Shaping a minibinder for a PTS EIIB protein

The surface this binder covers has a glycine-rich loop, a greasy patch of phenylalanine and leucine, and a helical stretch that mixes charged side chains with aromatic rings. It belongs to a PTS EIIB type-3 domain-containing protein from Erysipelotrichaceae.

Target sequence: MIKAAICCGGGFSSSTMAEHIKKGIKVYHLEQELSIEFCPFLLTSKKLDEFDIFILCPHLSRDVRKFNERYCRNNRPLYVLPIRMYGPVDVMELYTDIVDVMEIFEQTRQNPVHFPDEPDALKVTRIKTYRHVHTQ

The 94-residue starting minibinder: SSEMEEYLAELDPKSRKKAEKLYKFLEKLKKEVESKGWSDEEKKAFFKKNLLEFLKKNPGSEFYASPVISYALEDELLDIADDAMFDLIDEIYQ

The predicted pose of the binder on its target:
Amino acid sequence: MIKAAICCGGGFSSSTMAEHIKKGIKVYHLEQELSIEFCPFLLTSKKLDEFDIFILCPHLSRDVRKFNERYCRNNRPLYVLPIRMYGPVDVMELYTDIVDVMEIFEQTRQNPVHFPDEPDALKVTRIKTYRHVHTQ
Amino acid sequence: SSEMEEYLAELDPKSRKKAEKLYKFLEKLKKEVESKGWSDEEKKAFFKKNLLEFLKKNPGSEFYASPVISYALEDELLDIADDAMFDLIDEIYQ
Repeated sequence: MIKAAICCGGGFSSSTMAEHIKKGIKVYHLEQELSIEFCPFLLTSKKLDEFDIFILCPHLSRDVRKFNERYCRNNRPLYVLPIRMYGPVDVMELYTDIVDVMEIFEQTRQNPVHFPDEPDALKVTRIKTYRHVHTQ
Repeated sequence: SSEMEEYLAELDPKSRKKAEKLYKFLEKLKKEVESKGWSDEEKKAFFKKNLLEFLKKNPGSEFYASPVISYALEDELLDIADDAMFDLIDEIYQ
């Protein structure tokens, strides 16, 4: 089971998104594959060992490299969610990206985790998974 | 500008007010720092001291710090203020 944290610089959108994703996990029968918890970004440094992956809100894109240098040091994947996926995300799309992000991180050990040709999360405009957009 | 406005739009009114207040405060600190010939270490100490005083008067504002700093400051000052804020977070939530 993959333990994922949803992280934001404010509690509003991330906690709502986490509840939406938890409902989708039940609907798609992913309870054995994925768990989601909300984690305020400022507290994330204290919880690096509690999660397998950190899904960061797009508004944190400029802070992720400093956070990695200071705390994470490439020990856990940090994935900045594309701005158009943020919010009412399709849980199967998110799960698919998470699986692929963890595979990329296993090979690269570099944060933030980027899909090929997507080095800047603020410029990524897809609303679906990388796999969906680039293999179809 | 538009990035800060998009961020603010995602916040409830109470949180938005706190984030805006911090943004204006950081703009004030930026102008003061730019008028000085300080080293990076002196700039960091200045941000750390002033941010601590701000947080004492505005509890809960630390939750908005990362995005707000990134929108209010650029380049060198952004890096310095981030370091100062992470130091404060470590001390507050030890």

Every structure and outcome here comes from computer prediction, and none has been measured in the lab. Each design makes one swap in the template, the best binder so far.

Problem: Binder Y64, in helix 4, rests against target G10. What does Y64W do?

Solution: It scores above the starting design and becomes the template. W64 makes a backbone-to-backbone hydrogen bond with target G9, so the larger ring may help by settling the main chain against the glycine loop.

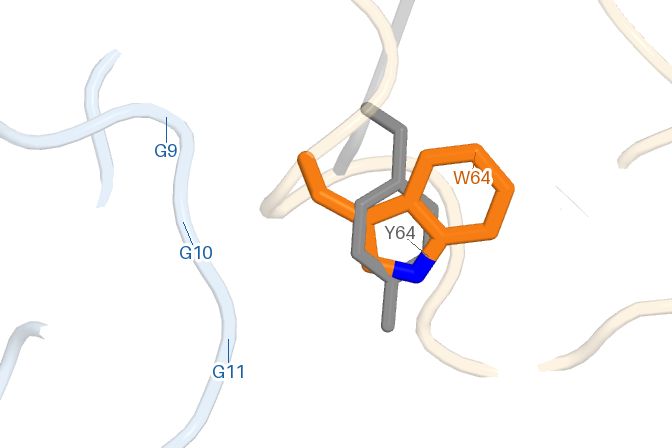
Y64W beside target G9, G10 and G11, with the old side chain gray, the new one orange and target residues blue. These views use one predicted model apiece and draw its polar contacts as dashes; only those that persist from model to model count as bonds in the text.

Problem: Binder D82, in helix 6, lies near another negative charge, target D63. How does D82W fare?

Solution: The swap is computed to be unfavorable. The binder docks differently, with W82 against target P58, H59 and I83. Any relief from repulsion seems outweighed by the rearrangement, and D82 stays.

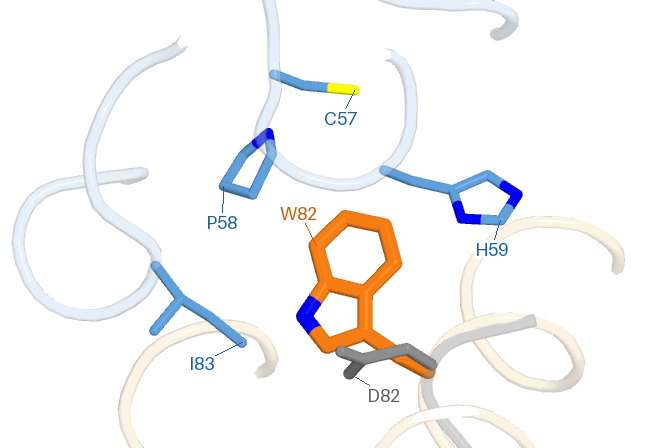
D82W with target P58, H59 and I83, the old binder laid onto the new pose.

Problem: Binder Y93, in helix 6, touches target L43. What happens when Y93F removes its hydroxyl?

Solution: The design scores far below the template. The binder cannot be placed reliably, leaving no contacts to explain the drop.

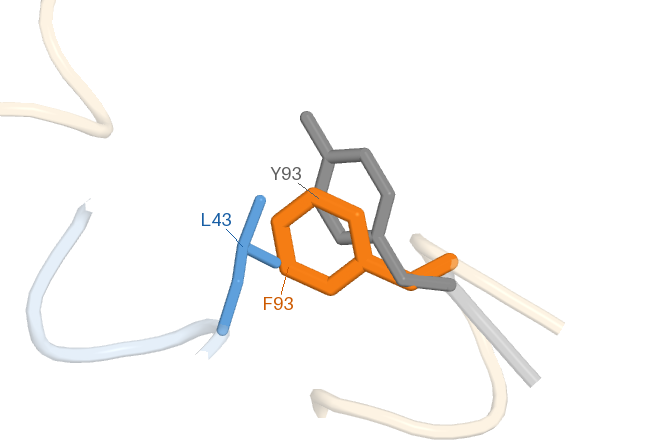
Y93F near target L43, the variant laid onto the earlier pose.

Problem: Binder L78, in helix 6, only grazes target R62. What comes of L78Y?

Solution: It is predicted to boost binding and joins the template. Y78 lies against target R62 and hydrogen-bonds to its backbone and to target D63. Tyrosine probably suits this polar spot by adding reach and a hydroxyl.

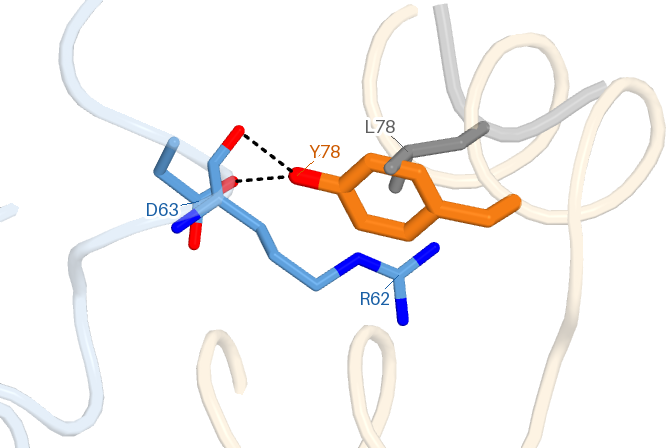
L78Y with target R62 and D63.

Problem: Binder P67, in helix 5, nestles among target G9, H59 and L60. How does P67K compare?

Solution: It is predicted to be very harmful, and no dependable binding arrangement emerges. A long, charged lysine may fit poorly where a compact ring sits.

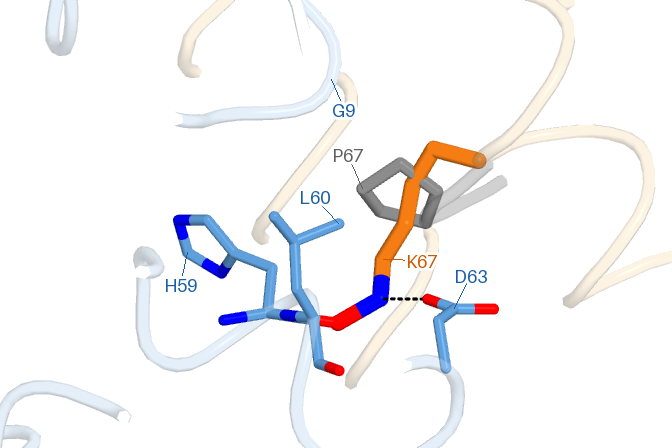
P67K among target G9, H59, L60 and D63.

Problem: Binder W64 hydrogen-bonds through its backbone to target G9. What is the effect of W64F?

Solution: This design scores below the template. F64 only brushes target G9 and G10, suggesting that the smaller ring holds this segment against the loop less well.

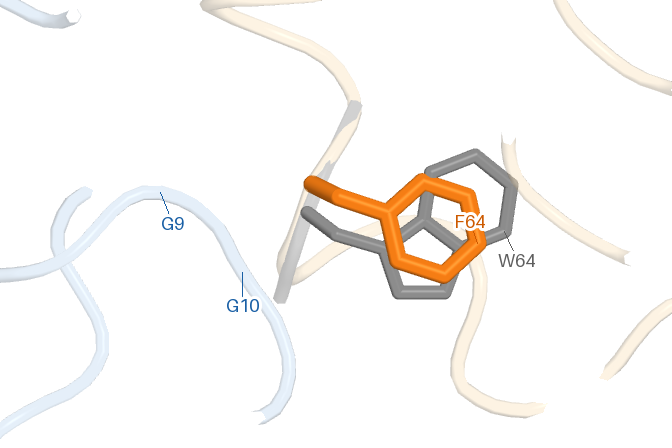
W64F beside target G9 and G10.

Problem: Binder L11, in a loop, leans on target G10. What does L11F bring?

Solution: The swap is predicted to diminish binding. F11 scarcely meets target G11, and binder Y71 stops packing against target H59. The ring may be an awkward shape for this spot.

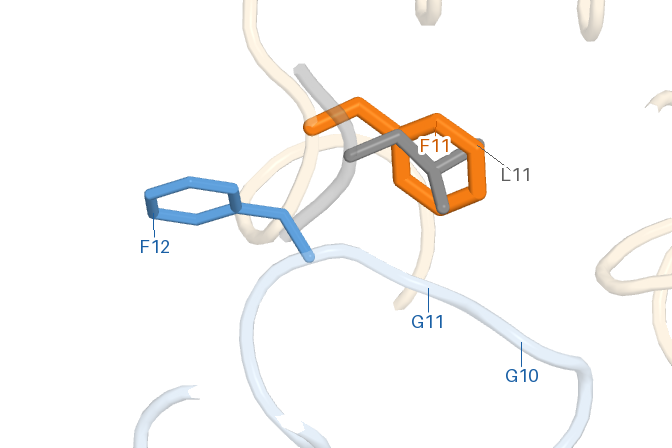
L11F near target G10, G11 and F12.

Problem: Binder F86, in helix 6, is surrounded by target F41, L42, K66, R70 and Y71. How does F86W do?

Solution: It is computed to be strongly unfavorable. W86 keeps similar neighbors, but binder Y7 and Y78 lose hydrogen bonds to the target backbone, and binder D79 loses its salt bridge to target K66. The extra bulk may pry the surfaces apart.

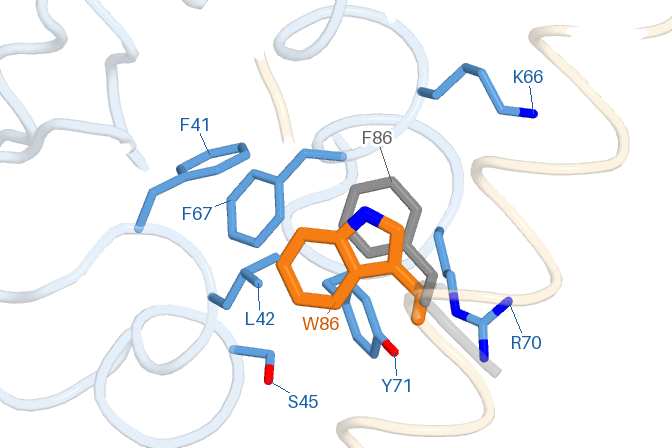
F86W among target F41, L42, K66, F67, R70 and Y71.

Problem: Binder Y93 sits against target L43. What about Y93W?

Solution: It scores below the template. W93 still touches target L43, so the contacts do not explain the preference for tyrosine.

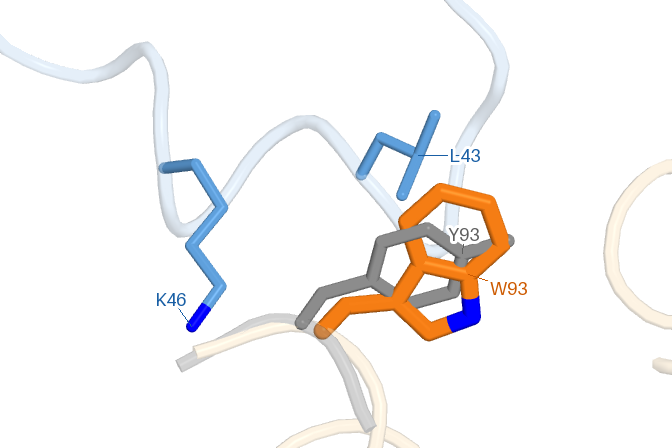
Y93W with target L43 and K46.

Problem: Binder L73, in a loop, makes a backbone hydrogen bond to target R62. What follows from L73I?

Solution: Predicted binding falls sharply. I73 has no lasting contact with the target, and binder Y78 loses its bond to the backbone of target R62. Branching closer to the main chain may reshape the loop.

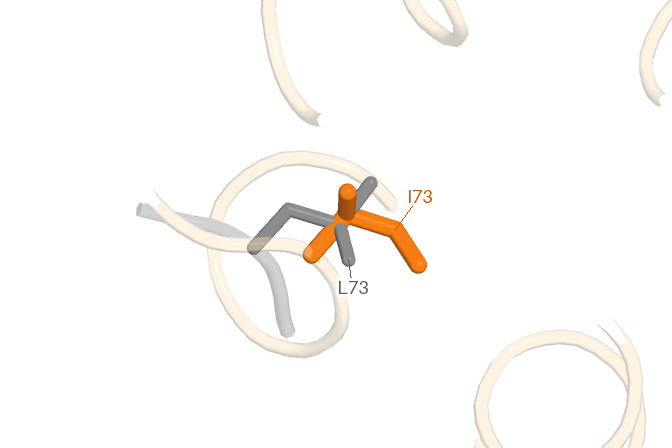
L73I, with no target residue near enough to draw.

Problem: Binder F63, in helix 4, covers target P40 and L43. Where does F63V land?

Solution: It scores below the template. V63 reaches only target P40, probably because valine is too short to span the hydrophobic patch.

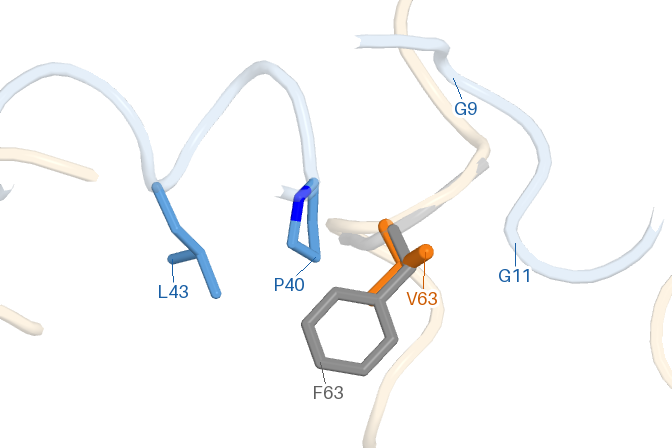
F63V with target G9, G11, P40 and L43.

Problem: Binder E74, in a loop, makes glancing contact with target R62. Does E74L matter?

Solution: It is predicted to be very harmful. L74 is similarly peripheral, but hydrogen bonds from binder L73 to target R62 and from binder E10 to target Y86 disappear, despite gains elsewhere. Glutamate may support the loop or attract the arginine from a distance.

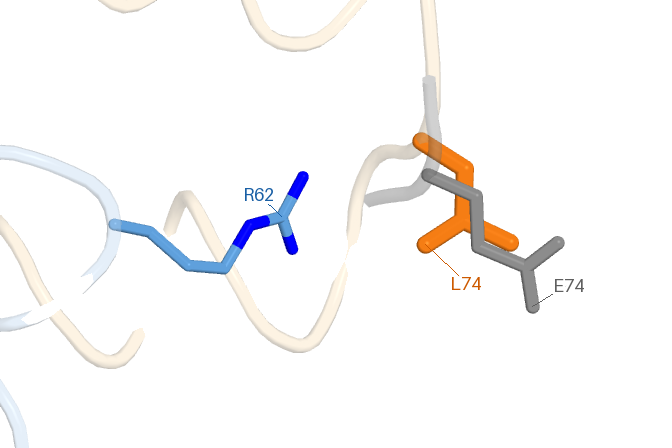
E74L near target R62.

Problem: Binder D90, in helix 6, forms a salt bridge with target R70 and both touches and hydrogen-bonds to target Y71. What does D90E change?

Solution: The design scores far below the template. E90 abandons those partners and lies against target K46. The charge is unchanged, so the added length is the likely cause.

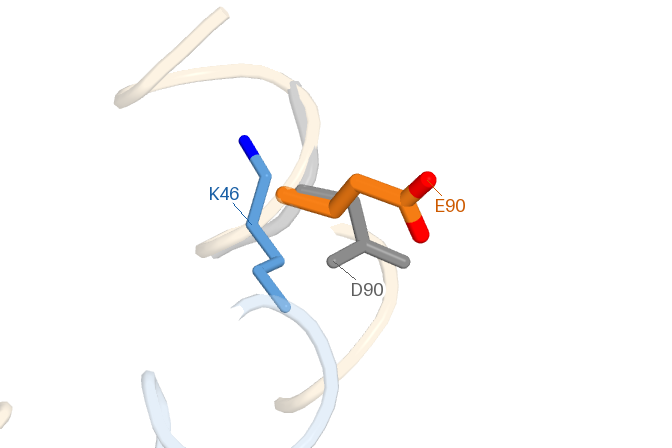
D90E with target K46, the old binder laid onto the new pose.

Problem: Binder Y71, in helix 5, rests on target H59 and hydrogen-bonds to it. How does Y71E turn out?

Solution: It is computed to be highly unfavorable, with the binder's placement left uncertain. The aromatic ring may provide support that glutamate cannot.

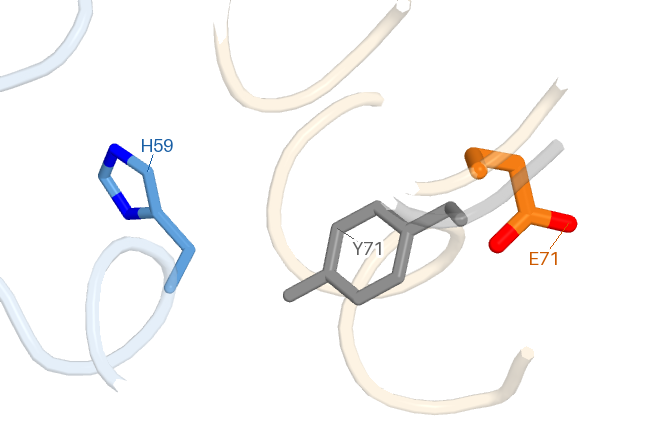
Y71E beside target H59.

Problem: In the current template, binder D82 touches target K66 and remains near the like charge of target D63. What does D82W do here?

Solution: It scores far above the template and is carried forward. W82 hydrogen-bonds to target D63 and lies against target K66, F67 and R70. At the glycine loop, binder W64 loses its backbone bond to target G9, while binder F63 gains one to target G10.

Trading repulsion for broad packing plausibly explains the gain. Only L78Y separates this design from the earlier, unfavorable D82W, so Y78 may hold the binder where the tryptophan can fit.

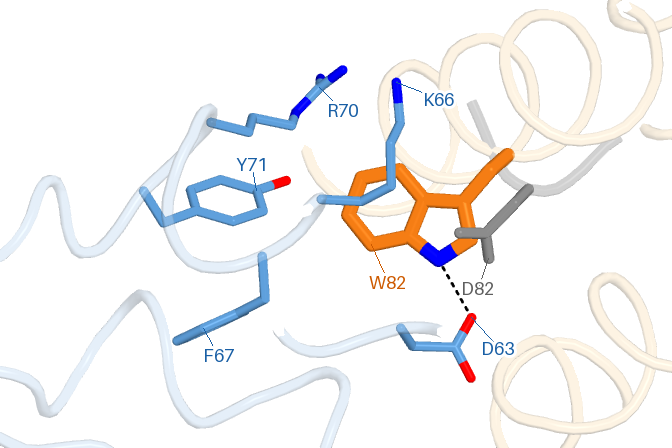
D82W among target D63, K66, F67, R70 and Y71.

Problem: Binder P67 now rests against target H59. What results from P67D?

Solution: The swap is predicted to diminish binding greatly. D67 hydrogen-bonds to target H59 but brings a negative charge near target D63, and binder F63 and W64 lose interactions with target G10. Repulsion probably compounds the loss of proline's shape.

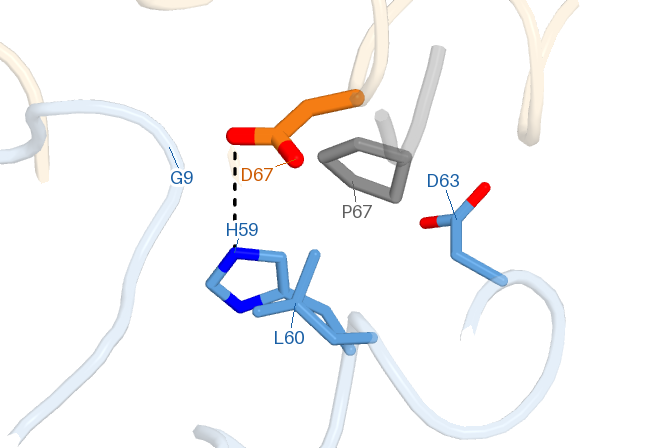
P67D with target G9, H59, L60 and D63.

Problem: Binder Y78 hydrogen-bonds to the target's D63 and R62 backbone, and touches its K66. How does Y78D compare?

Solution: It scores far below the template. D78 forms a salt bridge with target K66, which apparently cannot replace the hydrogen bonds of the longer tyrosine.

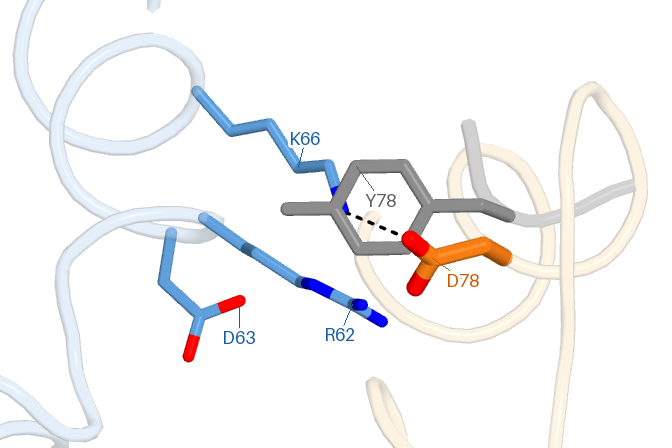
Y78D beside target R62, D63 and K66.

Problem: Binder F86 contacts target F41, L42, R70 and Y71, with a backbone hydrogen bond to that arginine. What happens with F86Q?

Solution: The swap is predicted to be harmful. Q86 touches only target R70. Taken with F86W, this suggests a site that suits a hydrophobic ring of phenylalanine's size.

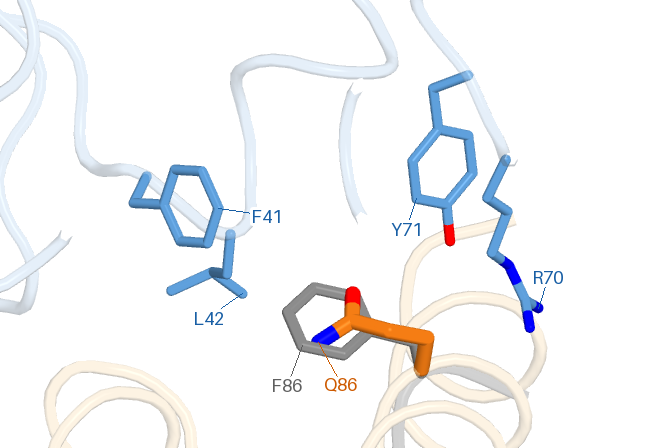
F86Q among target F41, L42, R70 and Y71.

Problem: Binder P67 lies against target H59. What does the uncharged swap P67N do?

Solution: It is computed to be unfavorable. N67 only skims target G9, H59, L60 and D63, and binder F63 and W64 again lose interactions with target G10. Positive, negative and neutral replacements all trail proline, pointing to its compact, rigid shape.

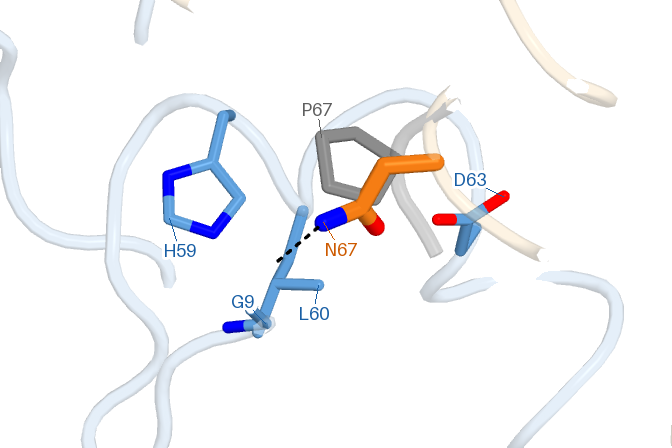
P67N near target G9, H59, L60 and D63.

The best design overall is Y64W/L78Y/D82W, which scores far above the start and has a confidently predicted interface.

Final sequence: SSEMEEYLAELDPKSRKKAEKLYKFLEKLKKEVESKGWSDEEKKAFFKKNLLEFLKKNPGSEFWASPVISYALEDELYDIAWDAMFDLIDEIYQ

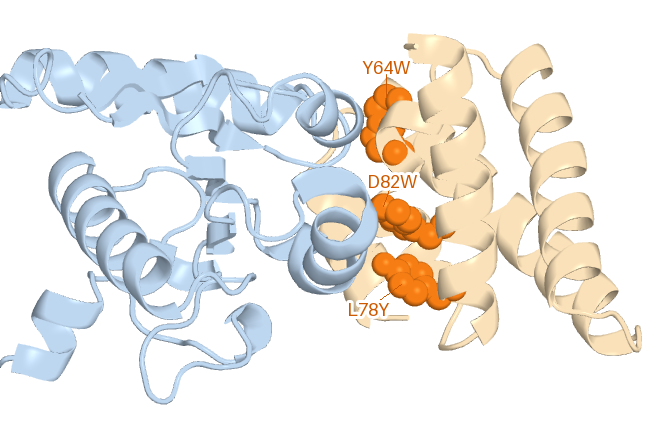
The final complex, with the target pale blue, the binder pale orange and the side chains that differ from the start as orange spheres.

Along the target's charged helical stretch, the predictions favor aromatic side chains that can also hydrogen-bond: tyrosine at binder position 78 and, with it in place, tryptophan at 82. Around them, binder D79, D83, D87 and D90 pair with target K66 or R70, and position 90 prefers aspartate to the longer glutamate.

Over the hydrophobic patch, they favor phenylalanine at binder positions 63 and 86 and tyrosine at 93. Near the glycine loop and target H59, the preferred binder residues are L11, W64, P67 and Y71. Binder L73 and E74 are also worth keeping, although they make little direct contact.

The predictions argue against a charge at binder position 67, acids in place of the tyrosines at 71 and 78, and extra bulk at 86. They also warn against assuming that a similar side chain is harmless, since Y93F, L73I and D90E each carry a large computed cost.